The surface covered by this binder lay on eS24, a small ribosomal subunit protein from Thermoproteaceae. It ran from a strand and loop bearing basic side chains and exposed leucines, across a hydrophobic helical patch, to a helix rich in arginine and lysine.

The target sequence: MSAESFNIVHIRENKLLARRELLVEAVHQNASTPTRQSVREWVAKQLGIDISNVFVRRIKTEFGRGRSLAEVHVYNDSKIARVIEPLYILARNLGEEGKKLLEEAKKRRNERREKKKRKKK

The starting design, a two-helix minibinder of 71 residues: GLTYDDELRFDRLYLRQKRRLVRLGSRLDREAEARGESERTPAAVKAIILRMLAAMREARQAVRAAVDASQ

Predicted structure:
Amino acid sequence: MSAESFNIVHIRENKLLARRELLVEAVHQNASTPTRQSVREWVAKQLGIDISNVFVRRIKTEFGRGRSLAEVHVYNDSKIARVIEPLYILARNLGEEGKKLLEEAKKRRNERREKKKRKKK
Amino acid sequence: GLTYDDELRFDRLYLRQKRRLVRLGSRLDREAEARGESERTPAAVKAIILRMLAAMREARQAVRAAVDASQ
């Protein structure tokens, strides 16, 4: 209930990638932009699905209108989402798990950089 | 043995091909929808695309493991 209302204005099924692609409108007169988490929670409730399958790609707000449009991907299985979605989308949507994924990627890059420095030895 | 340079080259290939395969999946789905075939997309085609993406991710992990074993 963080926005006055949410509405799904467009749904397209991408059967080959096993996901639904939604455009979600949020009306939030005189309130701040809805968070990714609030959009995810509403979509999961609306569709009767596990929130782990819901990924917000971007939220575009029309200031002065109190209206935002969210691009959302809903997967049939969260394991599929982890194969398809880029790291930055996983990181933005999965909370502590997303932070862990980013830190693991940073660690691997650092390992490569440190080993490269030492190979002249 | 495999090096971190080999891993980096594979990572670039992996990301490029993953992007292409995802774009192909989306394009084929849109084309089928435009022909009125969206409900008839064969389950086998979907399974193949998803299996290829999963296999590419597994191959990436295997390359990293081989690099670690060579250090």
């Amino acid at each position: 209930m963080s926005a006055e209302s949410f509405n799904i204005v467009h749904i397209r099924e991408n059967k080959l990638l096993a996901r639904r692609e939604l455009l979600v409108e949020a009306v939030h007169q005189n309130a701040s932009t809805p968070t990714r988490q609030s959009v995810r929670e509403w979509v999961a409730k609306q569709l009767g699905i596990d929130i782990s399958n819901v990924f917000v790609r971007r939220i575009k707000t029309e200031f002065g209108r109190g209206r935002s449009l969210a691009e959302v991907h809903v997967y049939n299985d969260s394991k599929i989402a982890r194969v398809i979605e880029p790291l930055y989308i996983l990181a933005r949507n999965l909370g502590e798990e997303g932070k862990k994924l980013l830190e693991e990627a940073k660690k691997r890059r650092n390992e490569r950089r440190e080993k490269k420095k030492r190979k002249k030895k | 043995g495999l090096t971190y340079d080999d891993e980096l080259r594979f990572d670039r290939l992996y990301l490029r091909q993953k992007r292409r395969l995802v774009r192909l999946g989306s394009r084929l789905d849109r084309e089928a929808e435009a022909r009125g075939e969206s409900e008839r997309t064969p389950a086998a085609v979907k399974a193949i695309i998803l299996r290829m993406l999963a296999a590419m991710r597994e191959a990436r992990q295997a390359v990293r493991a081989a690099v670690d074993a060579s250090q």

All structures and effects on binding were computed, not measured. Each step made one change to the best design so far, called the reference, and was compared with it.

## Step 1: position 49

I49->M brought a large predicted loss. In the binder's second helix, isoleucine had rested against target L16, whereas the methionine variant could not be placed reliably. The longer, more flexible chain may have fitted that spot poorly.

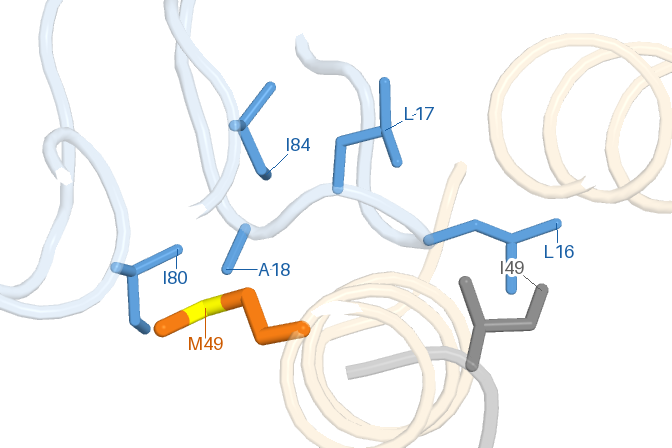
I49->M laid onto the earlier pose, with the old side chain gray, the new one orange, and target L16, L17, A18, I80 and I84 blue. Only one of the repeated predictions is pictured each time, with dashes for its possible hydrogen bonds; only those that persist from model to model count as bonds in the text.

## Step 2: position 7

With E7->Y, computed binding went down sharply. The glutamate, in the binder's first helix, had formed salt bridges with target R108 and R112. Tyrosine lacks that negative charge, which probably explained why no convincing complex emerged.

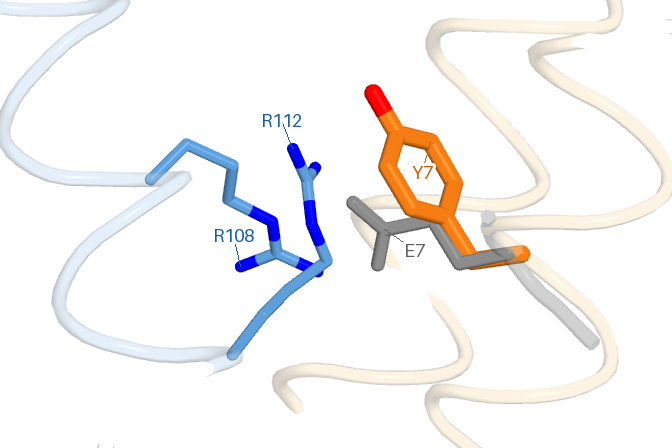
E7->Y superimposed on the earlier pose, beside target R108 and R112.

## Step 3: position 8

L8->Y was predicted to be beneficial, and the variant became the reference. Neither leucine nor tyrosine at this first-helix position touched the target consistently, so the contacts did not explain the gain.

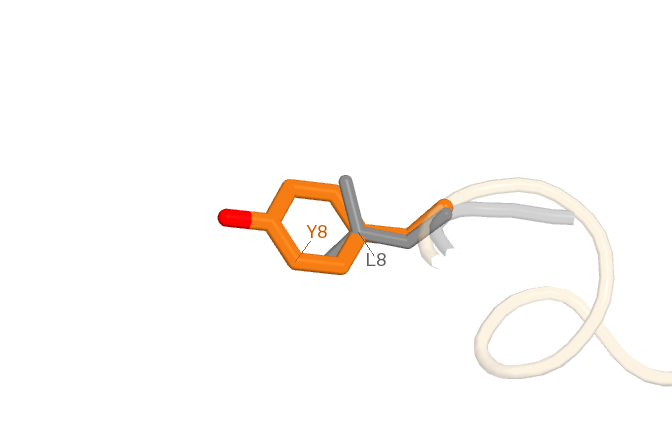
L8->Y, with no target residue near enough to be drawn.

## Step 4: position 45

V45->M left computed binding about level and was not kept. Valine in the second helix had only grazed target L16. Methionine packed against it, and binder D29 gained a hydrogen bond to that leucine's backbone, but the added contact brought no clear advantage.

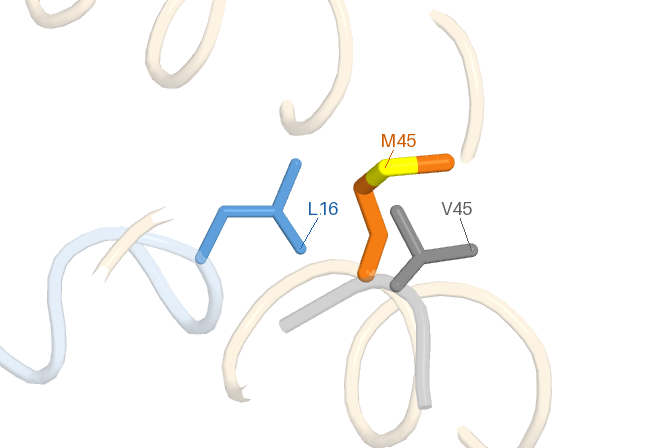
V45->M next to target L16.

## Step 5: position 18

The modelled interface deteriorated badly with K18->E. The first-helix lysine had hydrogen-bonded to the backbone of target V83 and lain against I84, while the variant had no dependable placement. Glutamate cannot donate such a bond, and its charge would probably be unwelcome near backbone oxygens.

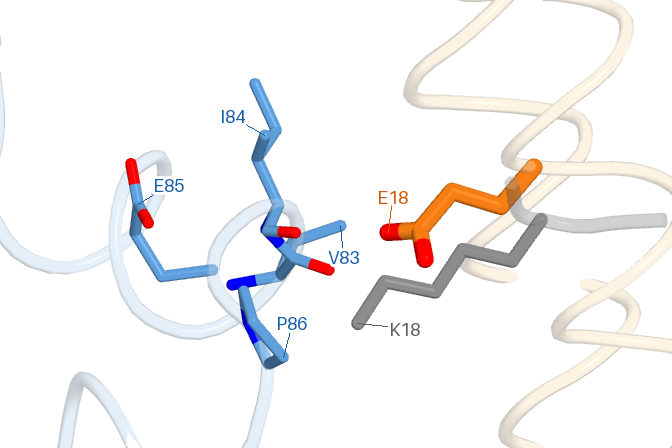
K18->E overlaid on the earlier pose, with target V83, I84, E85 and P86.

## Step 6: position 33

E33->S was predicted to be neutral, so the reference stayed. Glutamate in the first helix had made a salt bridge with target R12, which the short serine scarcely reached. That ion pair apparently contributed little, as is common for charges exposed to water.

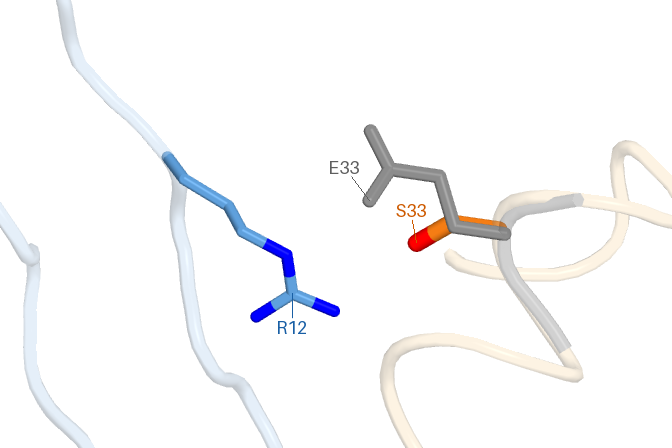
E33->S beside target R12.

## Step 7: position 7 again

E7->Y, now tried on the binder carrying Y8, again gave a large predicted loss. Glutamate had paired with target R108 and R112 and also packed against the latter. With tyrosine the binding mode was once more uncertain, reinforcing the inference that these arginines favored an acidic partner.

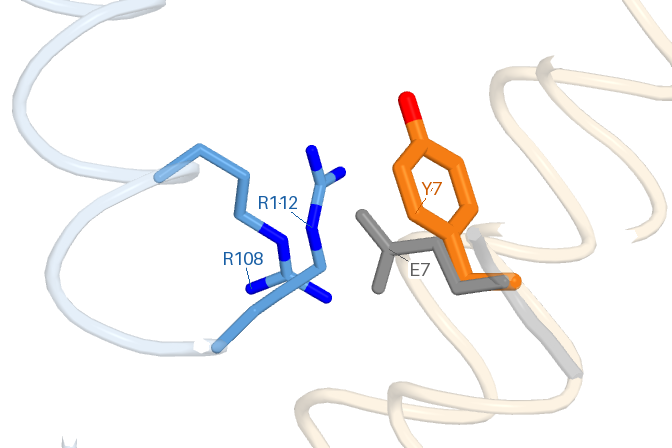
E7->Y set onto the earlier pose, near target R108 and R112.

## Step 8: position 53

L53->W was predicted to be strongly deleterious. The second-helix leucine had just brushed target V83 and I84, and tryptophan yielded no trustworthy complex. Light contact need not mean spare room, and the indole ring may have been too bulky.

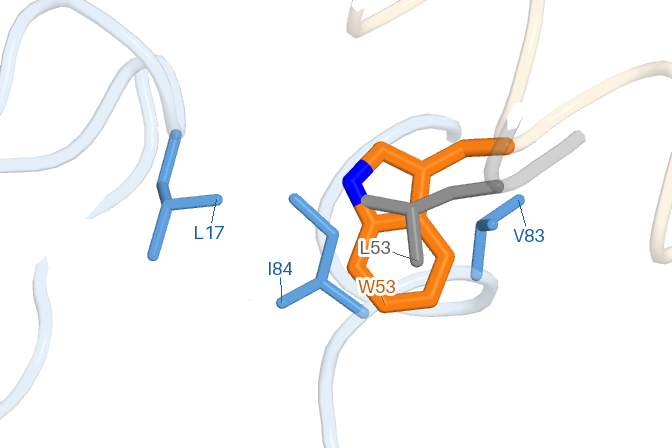
L53->W with target L17, V83 and I84.

## Step 9: position 29

Computed binding dropped steeply with D29->L. From the first helix, aspartate had formed a salt bridge with target R12, nestled against N14 and L16, and hydrogen-bonded to the K15 backbone. Leucine's side chain can make neither polar interaction, a likely reason the variant found no well-defined position.

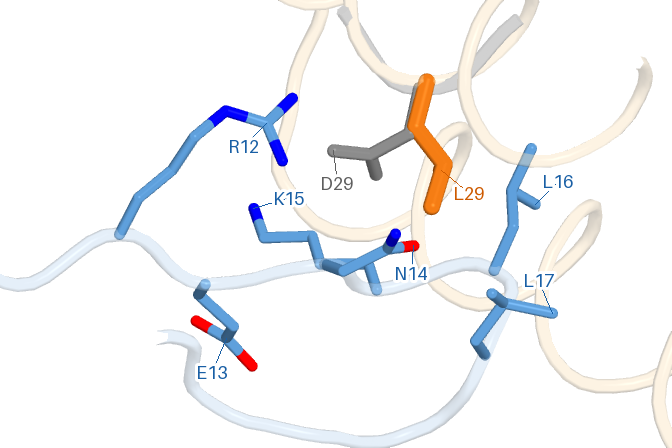
D29->L laid onto the earlier pose, among target residues R12 through L17.

## Step 10: position 11

A large predicted loss followed D11->K. The first-helix aspartate had formed a salt bridge with target R112, and the lysine variant could not be docked with confidence. Repulsion from the target's basic helix was a plausible cause.

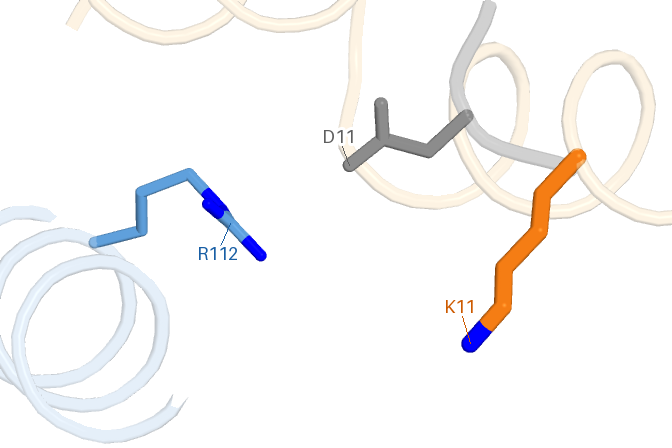
D11->K near target R112.

## Step 11: position 30

R30->Y made little difference to computed binding and was set aside. Both arginine and tyrosine leaned on target R12 from the first helix, suggesting that either flat group could supply this contact.

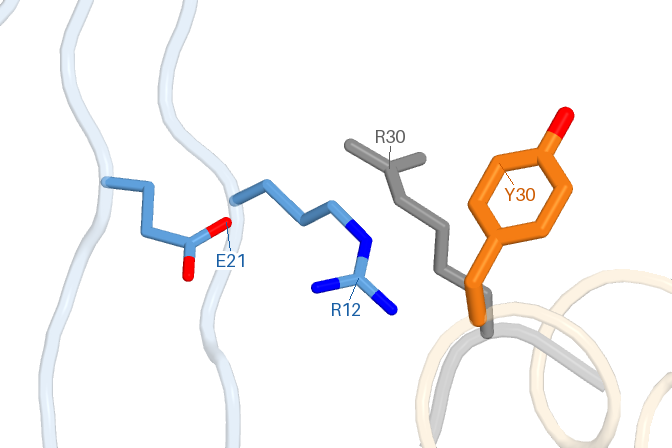
R30->Y with target R12 and E21.

## Step 12: position 29 again

With D29->M, the modelled interface deteriorated severely. Aspartate's links to target R12, N14, K15 and L16 gave way to an unresolved binding mode. Since flexible methionine fared much like branched leucine, the missing charge and hydrogen bonding seemed more important than shape.

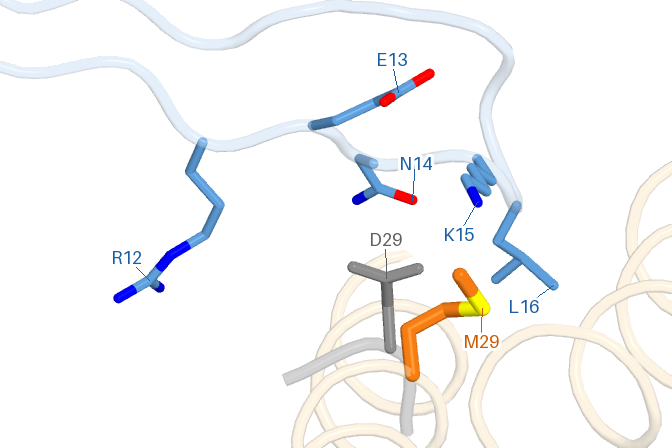
D29->M alongside target residues R12 through L16.

## Step 13: position 54

A54->F produced a large predicted gain and was carried forward with Y8. Alanine in the second helix had hardly reached target V83. Phenylalanine lay against both I80 and V83, while binder Y4 gained contact with target E111. The ring probably buried hydrophobic surface that a methyl group had left uncovered.

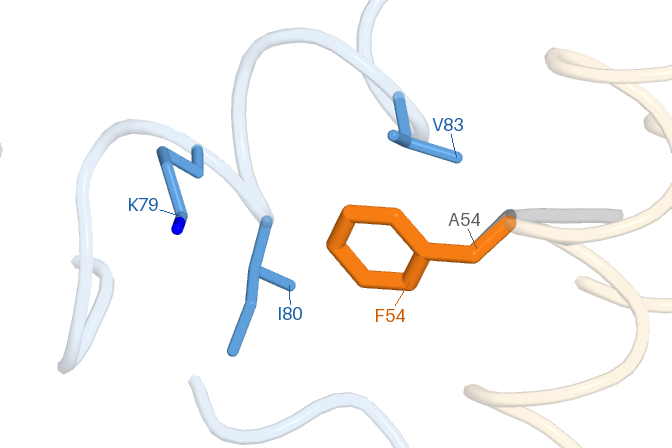
A54->F with target K79, I80 and V83.

## Step 14: position 29 revisited

D29->L, repeated on the binder carrying F54, sent computed binding far down. This time a complex could be modelled, in which leucine retained contact with target L16 but lost aspartate's ties to R12, N14 and the K15 backbone. Binder S26 also lost its hydrogen bond to target N14, and binder E33 its salt bridge to target R12.

Elsewhere, binder V22 shifted from target I84 to L17, and binder Q71 gained a hydrogen bond to target K115. The aspartate appeared to organize a polar network whose loss these new contacts could not offset.

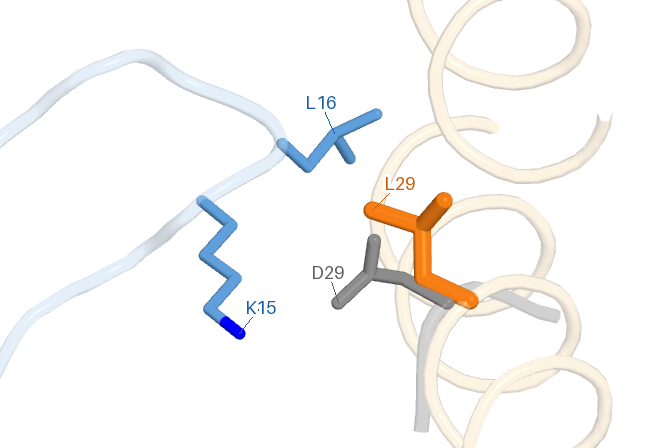
D29->L near target K15 and L16, with the old binder laid onto the new pose.

## Step 15: position 50

The prediction for L50->V was neutral, and leucine stayed. It had touched target L17 and I80 from the second helix, whereas valine reached only I80. New packing of binder L53 on target V83, and of binder F54 on target K79, may have compensated.

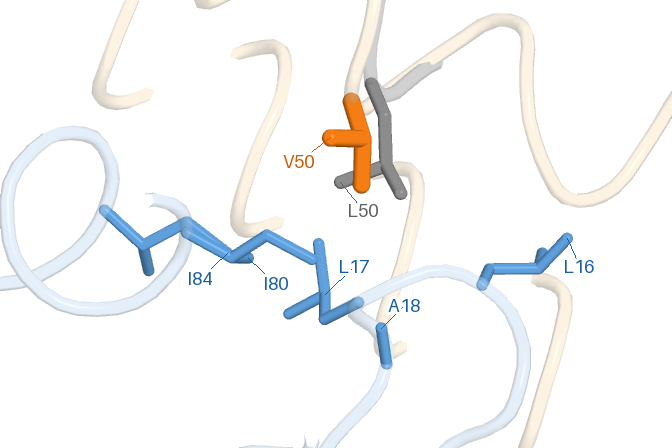
L50->V among target L16, L17, A18, I80 and I84.

## Step 16: position 42

The modelled interface improved with P42->V, which joined the reference. Proline, near the start of the second helix, had made no lasting contact, but valine settled against target K15. Binder D29 gained a hydrogen bond to the target L16 backbone, and binder V45 and L53 packed against target L16 and V83, respectively, although binder L50 lost target L17. Covering lysine's hydrocarbon stem may have helped, as may a small adjustment of the helix.

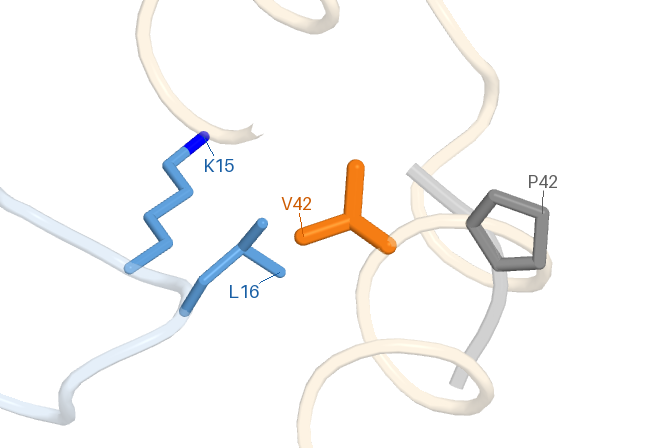
P42->V beside target K15 and L16.

## Step 17: position 43

Computed binding held roughly steady with A43->D, and the change was not adopted. Neither residue at this second-helix position engaged the target consistently. Far away, binder D5 lost its salt bridge with target K116, at no evident cost.

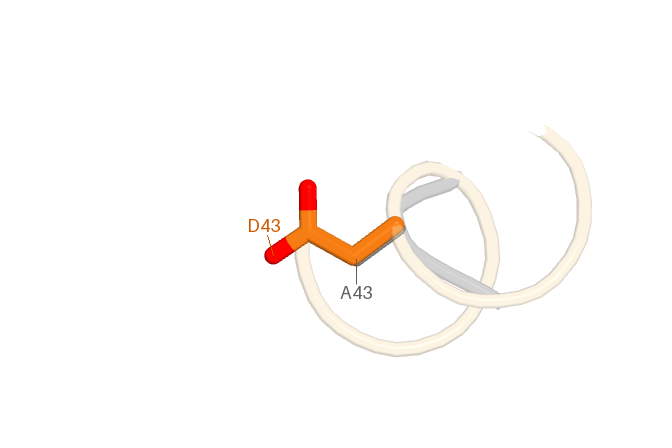
A43->D, with no target residue within drawing range.

## The final design

The best design overall carried L8->Y, A54->F and P42->V, for a large predicted gain over the start.

Its sequence: GLTYDDEYRFDRLYLRQKRRLVRLGSRLDREAEARGESERTVAAVKAIILRMLFAMREARQAVRAAVDASQ

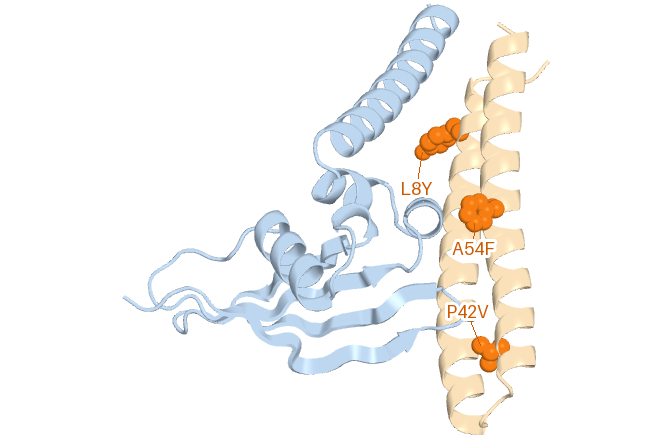
The whole final complex, with the target pale blue, the binder pale orange, and the side chains from L8->Y, P42->V and A54->F as orange spheres.

So what did this target want from a binder? At the target's strand and loop, the predictions favored aspartate at binder position 29, pairing with target R12 and hydrogen-bonding to the loop backbone. Nearby they favored branched hydrophobic side chains, with binder V42 on target K15 and binder I49 on target L16.

Over the target patch of I80, V83 and I84, they favored phenylalanine at binder position 54, leucine at 53, and lysine at 18 to donate a hydrogen bond to the backbone. Opposite the basic helix they favored the binder's acidic E7 and D11, although D11 made no steady contact in the final model. Binder Y8 was preferred for reasons the contacts did not reveal, and positions 30, 33, 43, 45 and 50 each tolerated the one alternative tried.

The changes to avoid, by these predictions, were a hydrophobic residue at binder position 29, tyrosine at 7, reversed charges at 11 or 18, methionine at 49 and tryptophan at 53.